Designing a minibinder for an Exiguobacterium WYL domain protein

The starting design is a helical minibinder of 63 residues that rests mainly on its second and fourth helices. Its target is a WYL domain-containing protein from Exiguobacterium, possibly just one domain of that protein. Every structure and binding outcome described here is predicted by computation, and none is measured.

Target sequence: MTPHGLLYEDLVIIINRAIVKNRKLLVQIGQQSPVVFSPVSVFHDFEDGRKNVIGFTDKRLWSFRIDRLSTIKMTTSERVIYPYTQAFRIPTAARPQKIILRFHLETVSLAHQSKLRARLERETAHLQKQIDVEANGWCFTCTICDPFATLPWIKSFGALVEIIEPSSLRERMIAQLQTMQKRYAEVT

Starting binder sequence: SDEEAKKALEEFEEILEKGDSITMDDLERLAELAYKYPDEINEYYSPQEVRTILFKILKRIQN

Here is the predicted structure of the unmutated complex.
């Protein structure tokens, strides 16, 4: 829970209820004019740690950070959505996924491990997580609604980190590493 | 058909190659291709990856 979690969680609840009830929202971002909005999906952007909502205005596809809302009201009108918006739908309210990472630290000095631990704690402060100390490193477990969005962050730890779960994320990392290896092996 | 599916993936990747020049119309086309041809698109781009790609493009267009 963040310092803004009480108001923030109420907004997310209202948005998810509108999605379930198939209702338009009347939303205001900052001091802009209110707009009518057909919500499709709540999306957690792991890189900035903020939840967004994706949906439709009368103009087009539109998204905004939920923490930018100044007002929100559910209307009695049904949403206007299109079939292709299925590509944006993950039932994020119902389907968080577990990520398990193993950090291999046997060659990392204790001083560097301490700095790495502080970084890990800081960058994941918004997550419910568990860090278990193992013989040769750590096992990091968390739950997140969009695990694929974490790949750039995972890569930032370099060769120290291994994705254990989910297998789809692990397999994607392997494929990307194979592509990178090929590019570095091509010497002309 | 296989021909249409190969063309769909090629179009998907061609649009992605536009990078910063991707328009809102292009974004909607990407989403439509992923919706209509999931088997072909999801072989190379998981559903979660597609969603992340589409979202990042949308955020960029709006800013």
């Amino acid at each position: 829970m963040t310092p803004h979690g009480l108001l923030y969680e109420d907004l997310v609840i209202i948005i998810n209820r509108a999605i379930v009830k198939n209702r338009k929202l009347l939303v205001q971002i900052g001091q802009q004019s209110p707009v009518v909005f057909s919500p499709v999906s709540v999306f957690h952007d792991f890189e900035d740690g903020r939840k967004n909502v994706i949906g439709f205005t009368d103009k087009r596809l539109w998204s905004f950070r939920i923490d930018r809302l100044s007002t929100i009201k559910m209307t009695t009108s049904e949403r206007v959505i299109y079939p292709y918006t299925q590509a944006f739908r993950i039932p994020t309210a119902a389907r968080p996924q577990k990520i398990i990472l193993r950090f291999h630290l046997e060659t990392v000095s204790l001083a560097h491990q301490s700095k790495l631990r502080a970084r890990l704690e800081r960058e994941t402060a918004h997550l419910q997580k568990q860090i278990d100390v193992e013989a040769n490193g750590w096992c990091f477990t968390c739950t997140i609604c969009d695990p694929f969005a974490t790949l750039p962050w995972i890569k930032s730890f370099g060769a120290l980190v291994e994705i254990i779960e989910p297998s789809s994320l692990r397999e994607r990392m392997i494929a990307q590493l194979q592509t990178m290896q090929k590019r570095y092996a091509e010497v002309t | 058909s296989d021909e249409e599916a190969k063309k769909a993936l090629e179009e998907f990747e061609e649009i992605l190659e536009k990078g910063d020049s991707i328009t809102m119309d292009d974004l909607e086309r990407l989403a439509e291709l992923a919706y209509k041809y999931p088997d072909e698109i999801n072989e190379y781009y998981s559903p979660q990856e597609v969603r992340t790609i589409l979202f990042k493009i949308l955020k960029r267009i709006q800013n």

On the binder's helix 2, Asp25 and Glu28 form salt bridges with target Arg60, while Glu28, Ala31 and Tyr35 lie against target Tyr84. Helix 4 runs across the target's strands and neighbouring helices. Here binder Glu49 pairs with target Arg172, and binder Arg51 lies along target Phe43, Phe88 and Ile90 and pairs with Asp146. Further along, binder Phe55, Leu58 and Gln62 cover a strand surface that includes target Phe43, Ile54, Leu61, Trp62 and Ser63.

Each design below makes one or more substitutions in the binder and is compared with the baseline, meaning the best design up to that point.

1. With E10K, the binder is predicted to bind better. Position 10, in helix 1, makes no lasting contact with the target as either glutamate or lysine. The differences appear elsewhere: binder Tyr44 now rests on target Thr179, and binder Glu49 gains contact with target Pro152 and a salt bridge to Lys155. The charge reversal may shift how the binder settles, but no direct contact explains the gain. This design becomes the baseline.

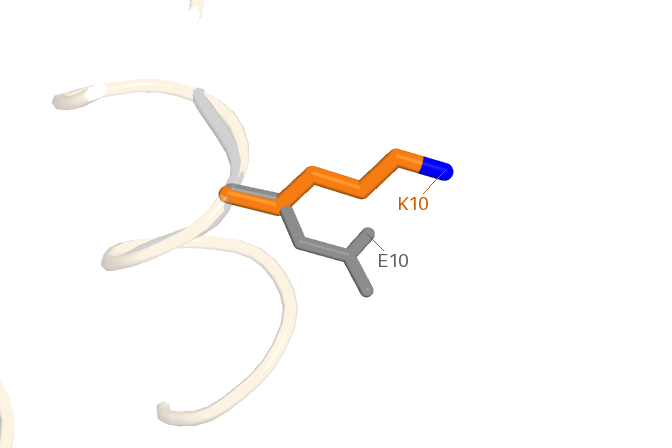
Close-up of E10K with the old binder laid onto the new pose, the old side chain in gray and the new in orange; target residues, blue in these close-ups, are too distant to be drawn here. In every panel, a dashed line is a polar contact in that particular model; the text counts only contacts that most of the models share.

2. Together, E13K, M24R and I53L leave the modelled interaction about as strong as before. In helix 1, Lys13 gives up the salt bridge that Glu13 makes with target Arg183. In helix 2, Arg24 still lies against target Arg60 and replaces the methionine's packing on target Leu61 with a hydrogen bond to that residue's backbone. Position 53 only grazes the target with either side chain. Elsewhere, binder Arg51 gains hydrogen bonds while binder Glu28 loses its bond to target Tyr84. Gains and losses may cancel, and the baseline stays.

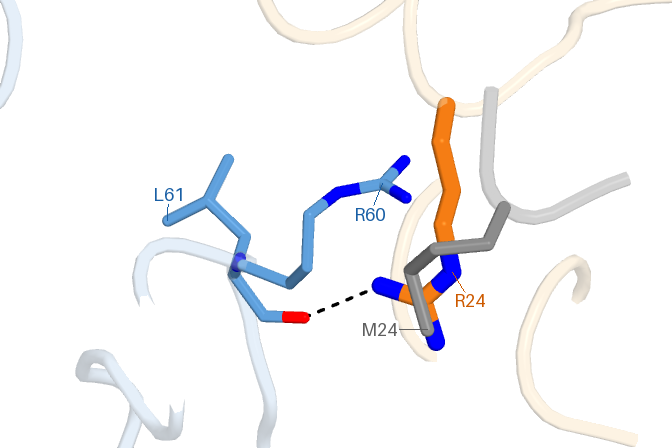
Close-up of M24R with target Arg60 and Leu61.

3. The pair E32Y and F55V is predicted to be harmless, though no help. Position 32 in helix 2 only brushes target Tyr84, before and after. In helix 4, Phe55 spreads over target Phe43, Asp45, Asn52 and Ser63, whereas the smaller valine reaches only Phe43. Binder Lys59 gains a hydrogen bond to target Asn52, and binder Gln62 loses one to target Ser63. The retained hydrophobic contact with Phe43 may be enough, or the tyrosine may offset a loss. Neither substitution is kept from this design.

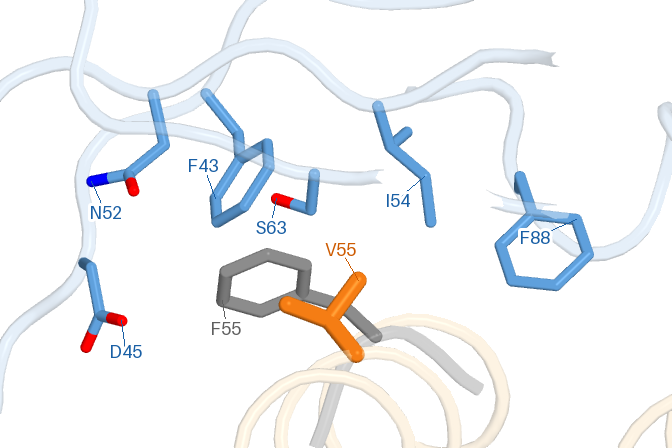
Close-up of F55V with target Phe43, Asp45, Asn52, Ile54, Ser63 and Phe88.

4. E43K makes the modelled interaction weaker. This helix 3 position has no persistent target contact with either side chain, yet binder Glu49 loses its hold on target Pro152 and Lys155, the contacts it acquired in design 1. The effect is presumably indirect. The same glutamate-to-lysine change thus has opposite outcomes at two positions, so adding positive charge is no general recipe. Glu43 stays.

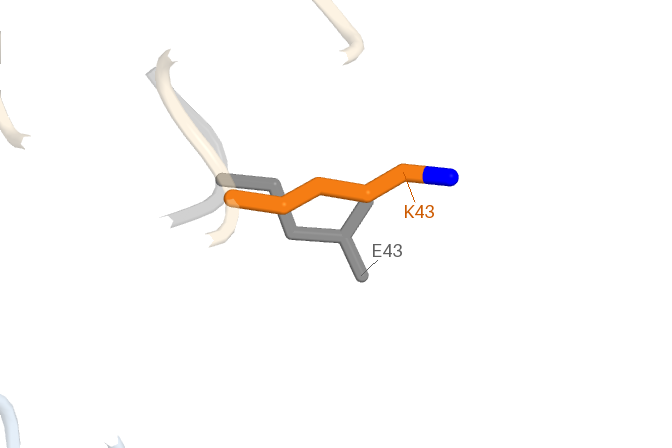
Close-up of E43K, with no target residue near enough to be drawn.

5. The design carrying E28M is predicted to bind worse. Glu28 in helix 2 forms a salt bridge with target Arg60 and both packs against and hydrogen-bonds to target Tyr84. Methionine touches target Leu61 and Tyr84 but cannot replace those polar interactions. Binder Met24 and Asp25 also lose contact with Arg60. The added hydrophobic contact probably does not repay this wider loosening around Arg60, and the substitution is dropped.

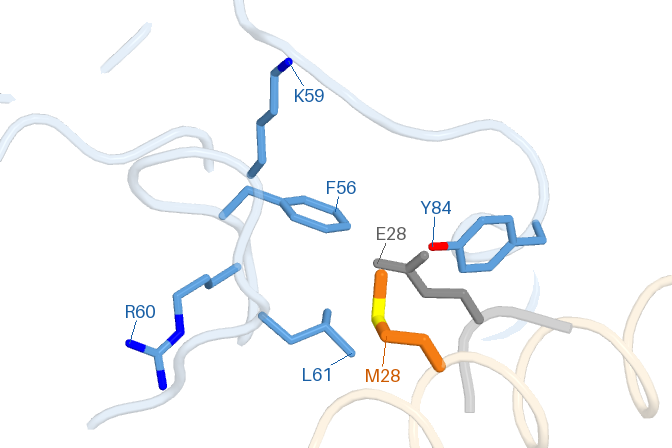
Close-up of E28M with target Phe56, Lys59, Arg60, Leu61 and Tyr84.

6. E49W is predicted to be very harmful. In the baseline, Glu49 of helix 4 lies against target Leu151 and Pro152, pairs with Lys155 and hydrogen-bonds to Gln176. With tryptophan, no reliable placement of the binder emerges, so there are no new contacts to read. A bulky, uncharged ring cannot form the salt bridge and may not fit between these target helices. As a lone substitution, it gives direct evidence that position 49 matters, and the glutamate is retained.

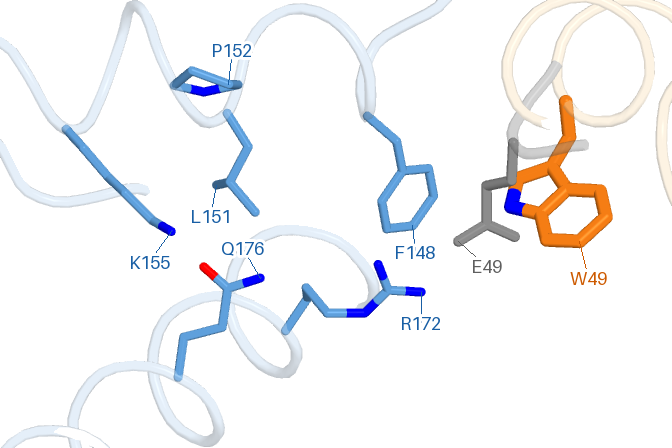
Close-up of E49W with target Phe148, Leu151, Pro152, Lys155, Arg172 and Gln176.

7. When E32R, L54H and L58K are combined, the modelled interaction gets much weaker. The binder's position on the target becomes uncertain. In the baseline, Glu32 hardly reaches target Tyr84, but binder Leu54 sits on target Phe88, and binder Leu58 covers target Ile54, Leu61, Trp62 and Ser63. Putting polar or charged groups on this largely hydrophobic surface is a likely cause, since they would shed water with little in return. The blame cannot be assigned to one substitution, and all are discarded.

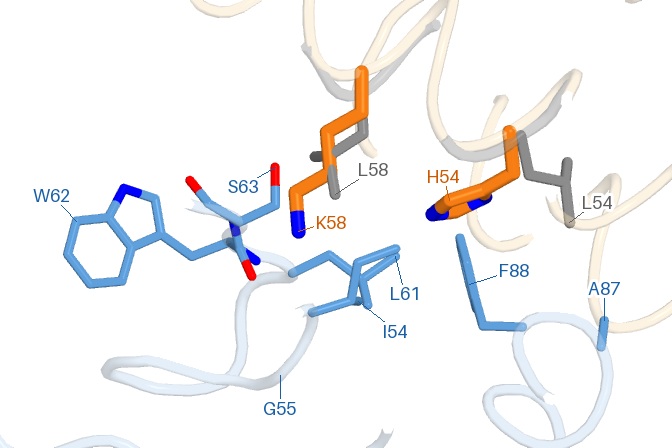
Close-up of L58K and L54H, with the variant laid onto the earlier design's pose, beside target Ile54, Gly55, Leu61, Trp62, Ser63, Ala87 and Phe88.

8. M24W leaves predicted binding essentially unchanged. Methionine at this helix 2 position touches target Arg60 and Leu61, while tryptophan touches Arg60 and Trp62. The site apparently has room for a large ring, but exchanging one hydrophobic neighbour for another brings no clear benefit. The baseline remains design 1.

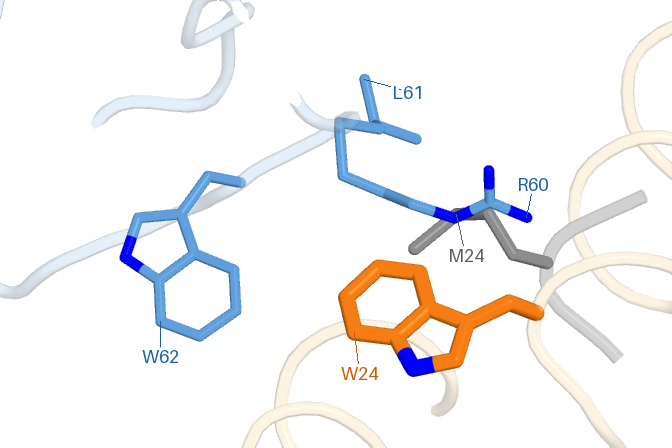
Close-up of M24W with target Arg60, Leu61 and Trp62.

9. With M24Y and T52I, the binder is predicted to bind worse. It has no dependable pose, so only the old contacts can guide us. Met24 lies on target Arg60 and Leu61, and Thr52 in helix 4 rests on target Pro152 while hydrogen-bonding to the backbone of Ala149. Isoleucine lacks the hydroxyl needed for that bond. Because position 24 accepts tryptophan, T52I is the likelier cause, although neither substitution is tested alone. Both are set aside.

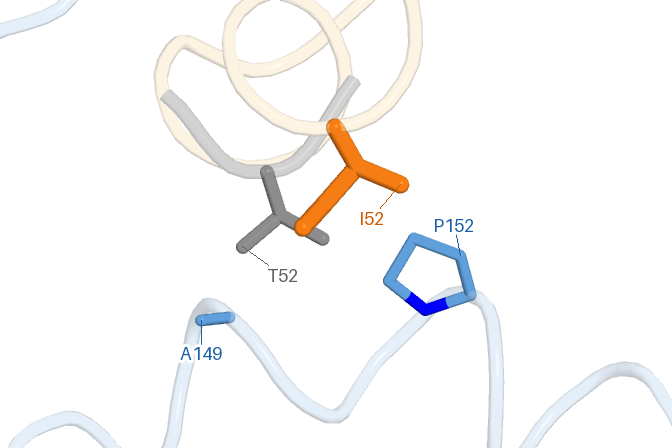
Close-up of T52I with target Ala149 and Pro152.

10. R51Q, F55Y and K56R, all in helix 4, are jointly predicted to be harmful. Again the binder cannot be placed with confidence. Arg51 normally lays its long side chain along target Phe43, Phe88 and Ile90 and pairs with Asp146, a salt bridge that glutamine cannot make. Tyrosine adds a hydroxyl where Phe55 fits against the target's strands, and arginine changes the shape of the charge that Lys56 offers to target Asp45 and Glu47. Losing Arg51 is a plausible cause, but the effects are not separated. The baseline is unchanged.

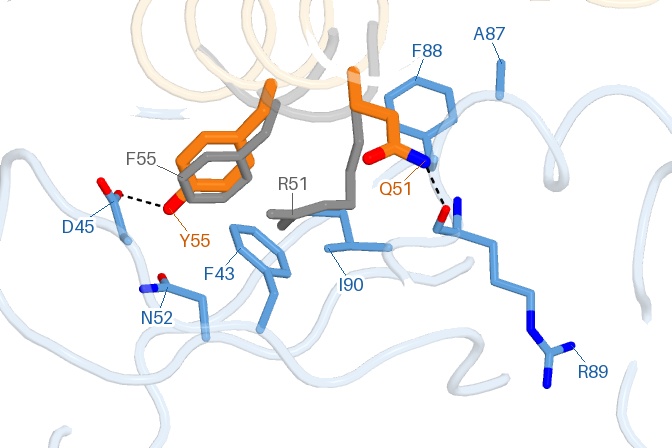
Close-up of R51Q and F55Y with target Phe43, Asp45, Asn52, Ala87, Phe88, Arg89 and Ile90.

11. The combination of M24W, E32Y and I61L makes the modelled interaction stronger. Trp24 again trades target Leu61 for Trp62 while staying on Arg60. Tyr32 only skims target Tyr84, and binder position 61 has no stable target contact before or after. Binder Asp25 and Glu28 even lose their salt bridges to Arg60, so these are evidently dispensable in this setting, and binder Leu58 loses contact with target Ile54. The contacts do not explain the gain. M24W is neutral alone and E32Y appears in a neutral pair, so the benefit could come from I61L or from the combination. All three enter the new baseline.

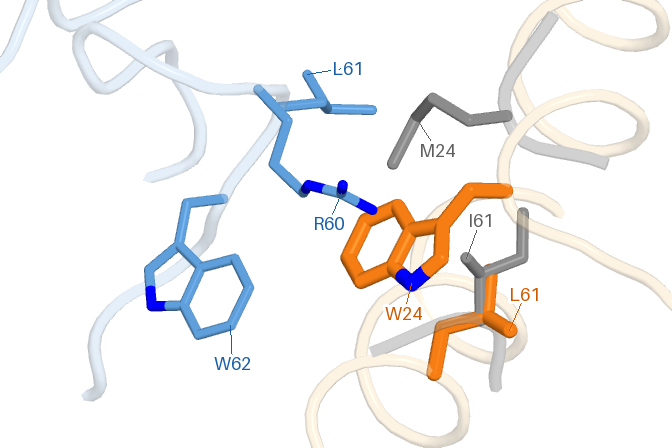
Close-up of M24W and I61L with target Arg60, Leu61 and Trp62.

12. A design with E43R, I53V and K56Y is predicted to bind worse. Binder positions 43 and 53 stay out of regular contact with the target. Lys56 forms a salt bridge with target Glu47, whereas tyrosine lies against Asp45 and Glu47 and hydrogen-bonds to Asp45. Binder Gln48 also loses contact with target Ile90. A neutral ring may suit this acidic patch less well than lysine does, but a positive charge at position 43 is also unfavourable in design 4, so either could contribute. None is carried forward.

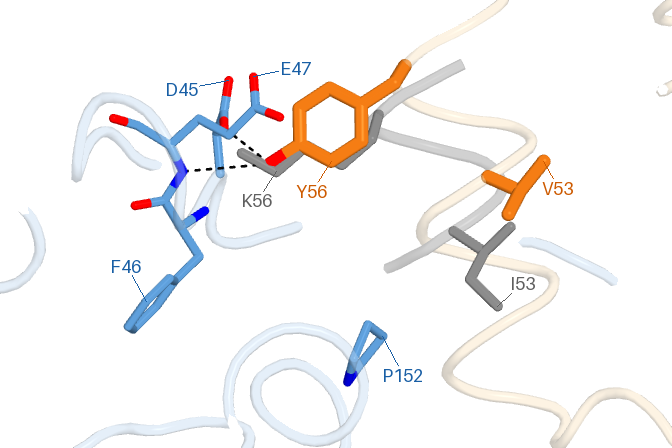
Close-up of K56Y and I53V with target Asp45, Phe46, Glu47 and Pro152.

13. After E28F, F55M and Q62S, predicted binding is far worse. No trustworthy pose remains. In the baseline, Glu28 touches target Tyr84, Phe55 covers target Phe43, Asp45, Asn52 and Ile54, and Gln62 lies on target Trp62 while hydrogen-bonding to the side chain and backbone of Ser63. Serine is probably too short to do the glutamine's job, and position 28 again turns hydrophobic, as in design 5. Since valine at position 55 is tolerated in design 3, losing that ring need not be the cause. The baseline stands.

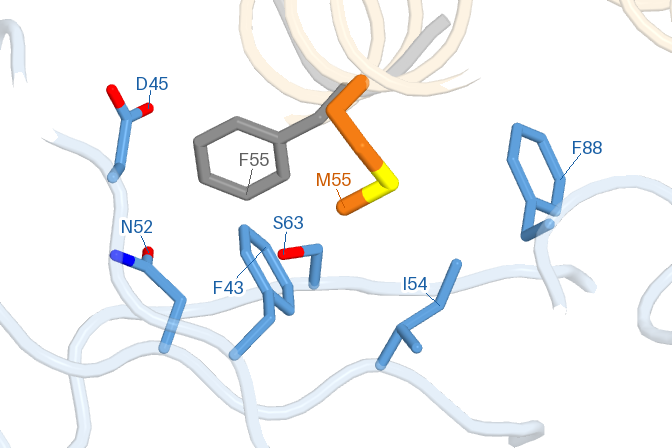
Close-up of F55M with target Phe43, Asp45, Asn52, Ile54, Ser63 and Phe88.

14. With R29K and A31M in helix 2, the modelled interaction gets much stronger. Position 29 has no consistent target contact with either residue. Ala31 reaches only target Tyr84, but methionine extends to target Leu61, Thr85 and Phe88 as well. Binder Tyr32 now settles on Tyr84 and binder Arg51 on target Ala87, while binder Leu27, Glu28 and Tyr35 give up some packing. The flexible, nonpolar methionine probably fills a hollow that alanine leaves open, though it is not tested without R29K. Both substitutions join the baseline.

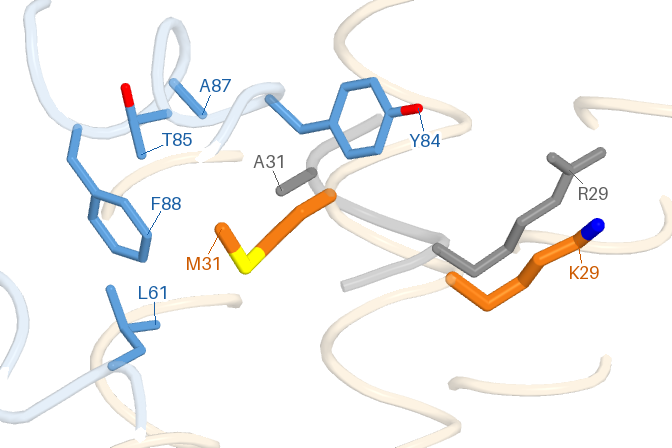
Close-up of A31M and R29K with target Leu61, Tyr84, Thr85, Ala87 and Phe88.

15. S21K with R51N is predicted to be strongly harmful. Position 21, in a binder loop, stays clear of the target. Arg51 lies along target Phe43, Ala87, Phe88 and Ile90, hydrogen-bonds to the backbones of Ile90 and Pro91, and pairs with Asp146. The short, neutral asparagine keeps only the contacts with Phe43 and Phe88. Lost reach and charge at position 51 are the likely explanation, consistent with design 10, although both designs contain other changes. Neither substitution is adopted.

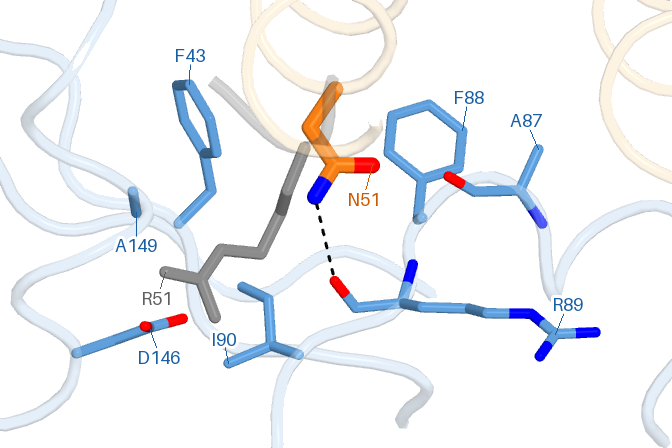
Close-up of R51N with target Phe43, Ala87, Phe88, Arg89, Ile90, Asp146 and Ala149.

The best design overall is design 14, which carries E10K, M24W, R29K, A31M, E32Y and I61L. It is predicted to bind far better than the starting design, and its interface is modelled with confidence.

Final binder sequence: SDEEAKKALKEFEEILEKGDSITWDDLEKLMYLAYKYPDEINEYYSPQEVRTILFKILKRLQN

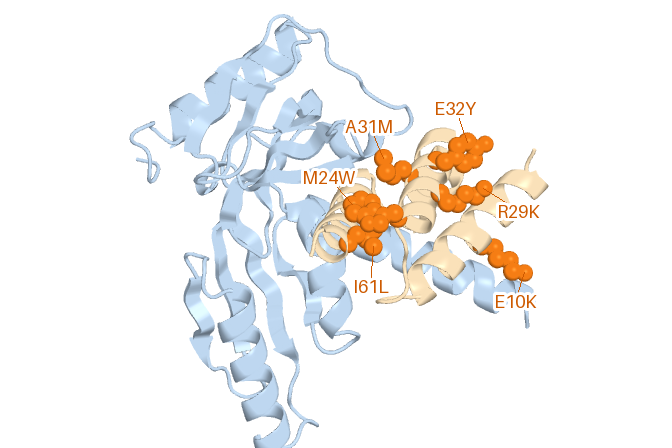
The whole final complex, with the target in pale blue, the binder in pale orange and the side chains that differ from the start as orange spheres.

The predictions favor a binder whose helix 4 combines well-placed polar groups with hydrophobic packing. Binder position 49 suits glutamate, facing target Lys155 and Gln176, and position 51 suits arginine, long enough to cross target Phe43, Phe88 and Ile90 and reach Asp146. Leucines at binder positions 54 and 58 cover target Phe88, Leu61 and Trp62, while position 55 needs a nonpolar contact with target Phe43, though perhaps not a ring. With less certainty, the predictions also favor keeping binder Thr52 for the backbone of target Ala149, Lys56 for target Glu47, and Gln62 for target Ser63.

On helix 2, they favor methionine at position 31, reaching between target Leu61, Tyr84 and Phe88, and they allow aromatic residues at positions 24 and 32. The changes to avoid are a bulky ring at position 49, a hydrophobic replacement for Glu28 and a positive charge at position 43. Judging from combined substitutions, shorter neutral residues at position 51 and polar or charged ones at positions 54 and 58 are also best avoided.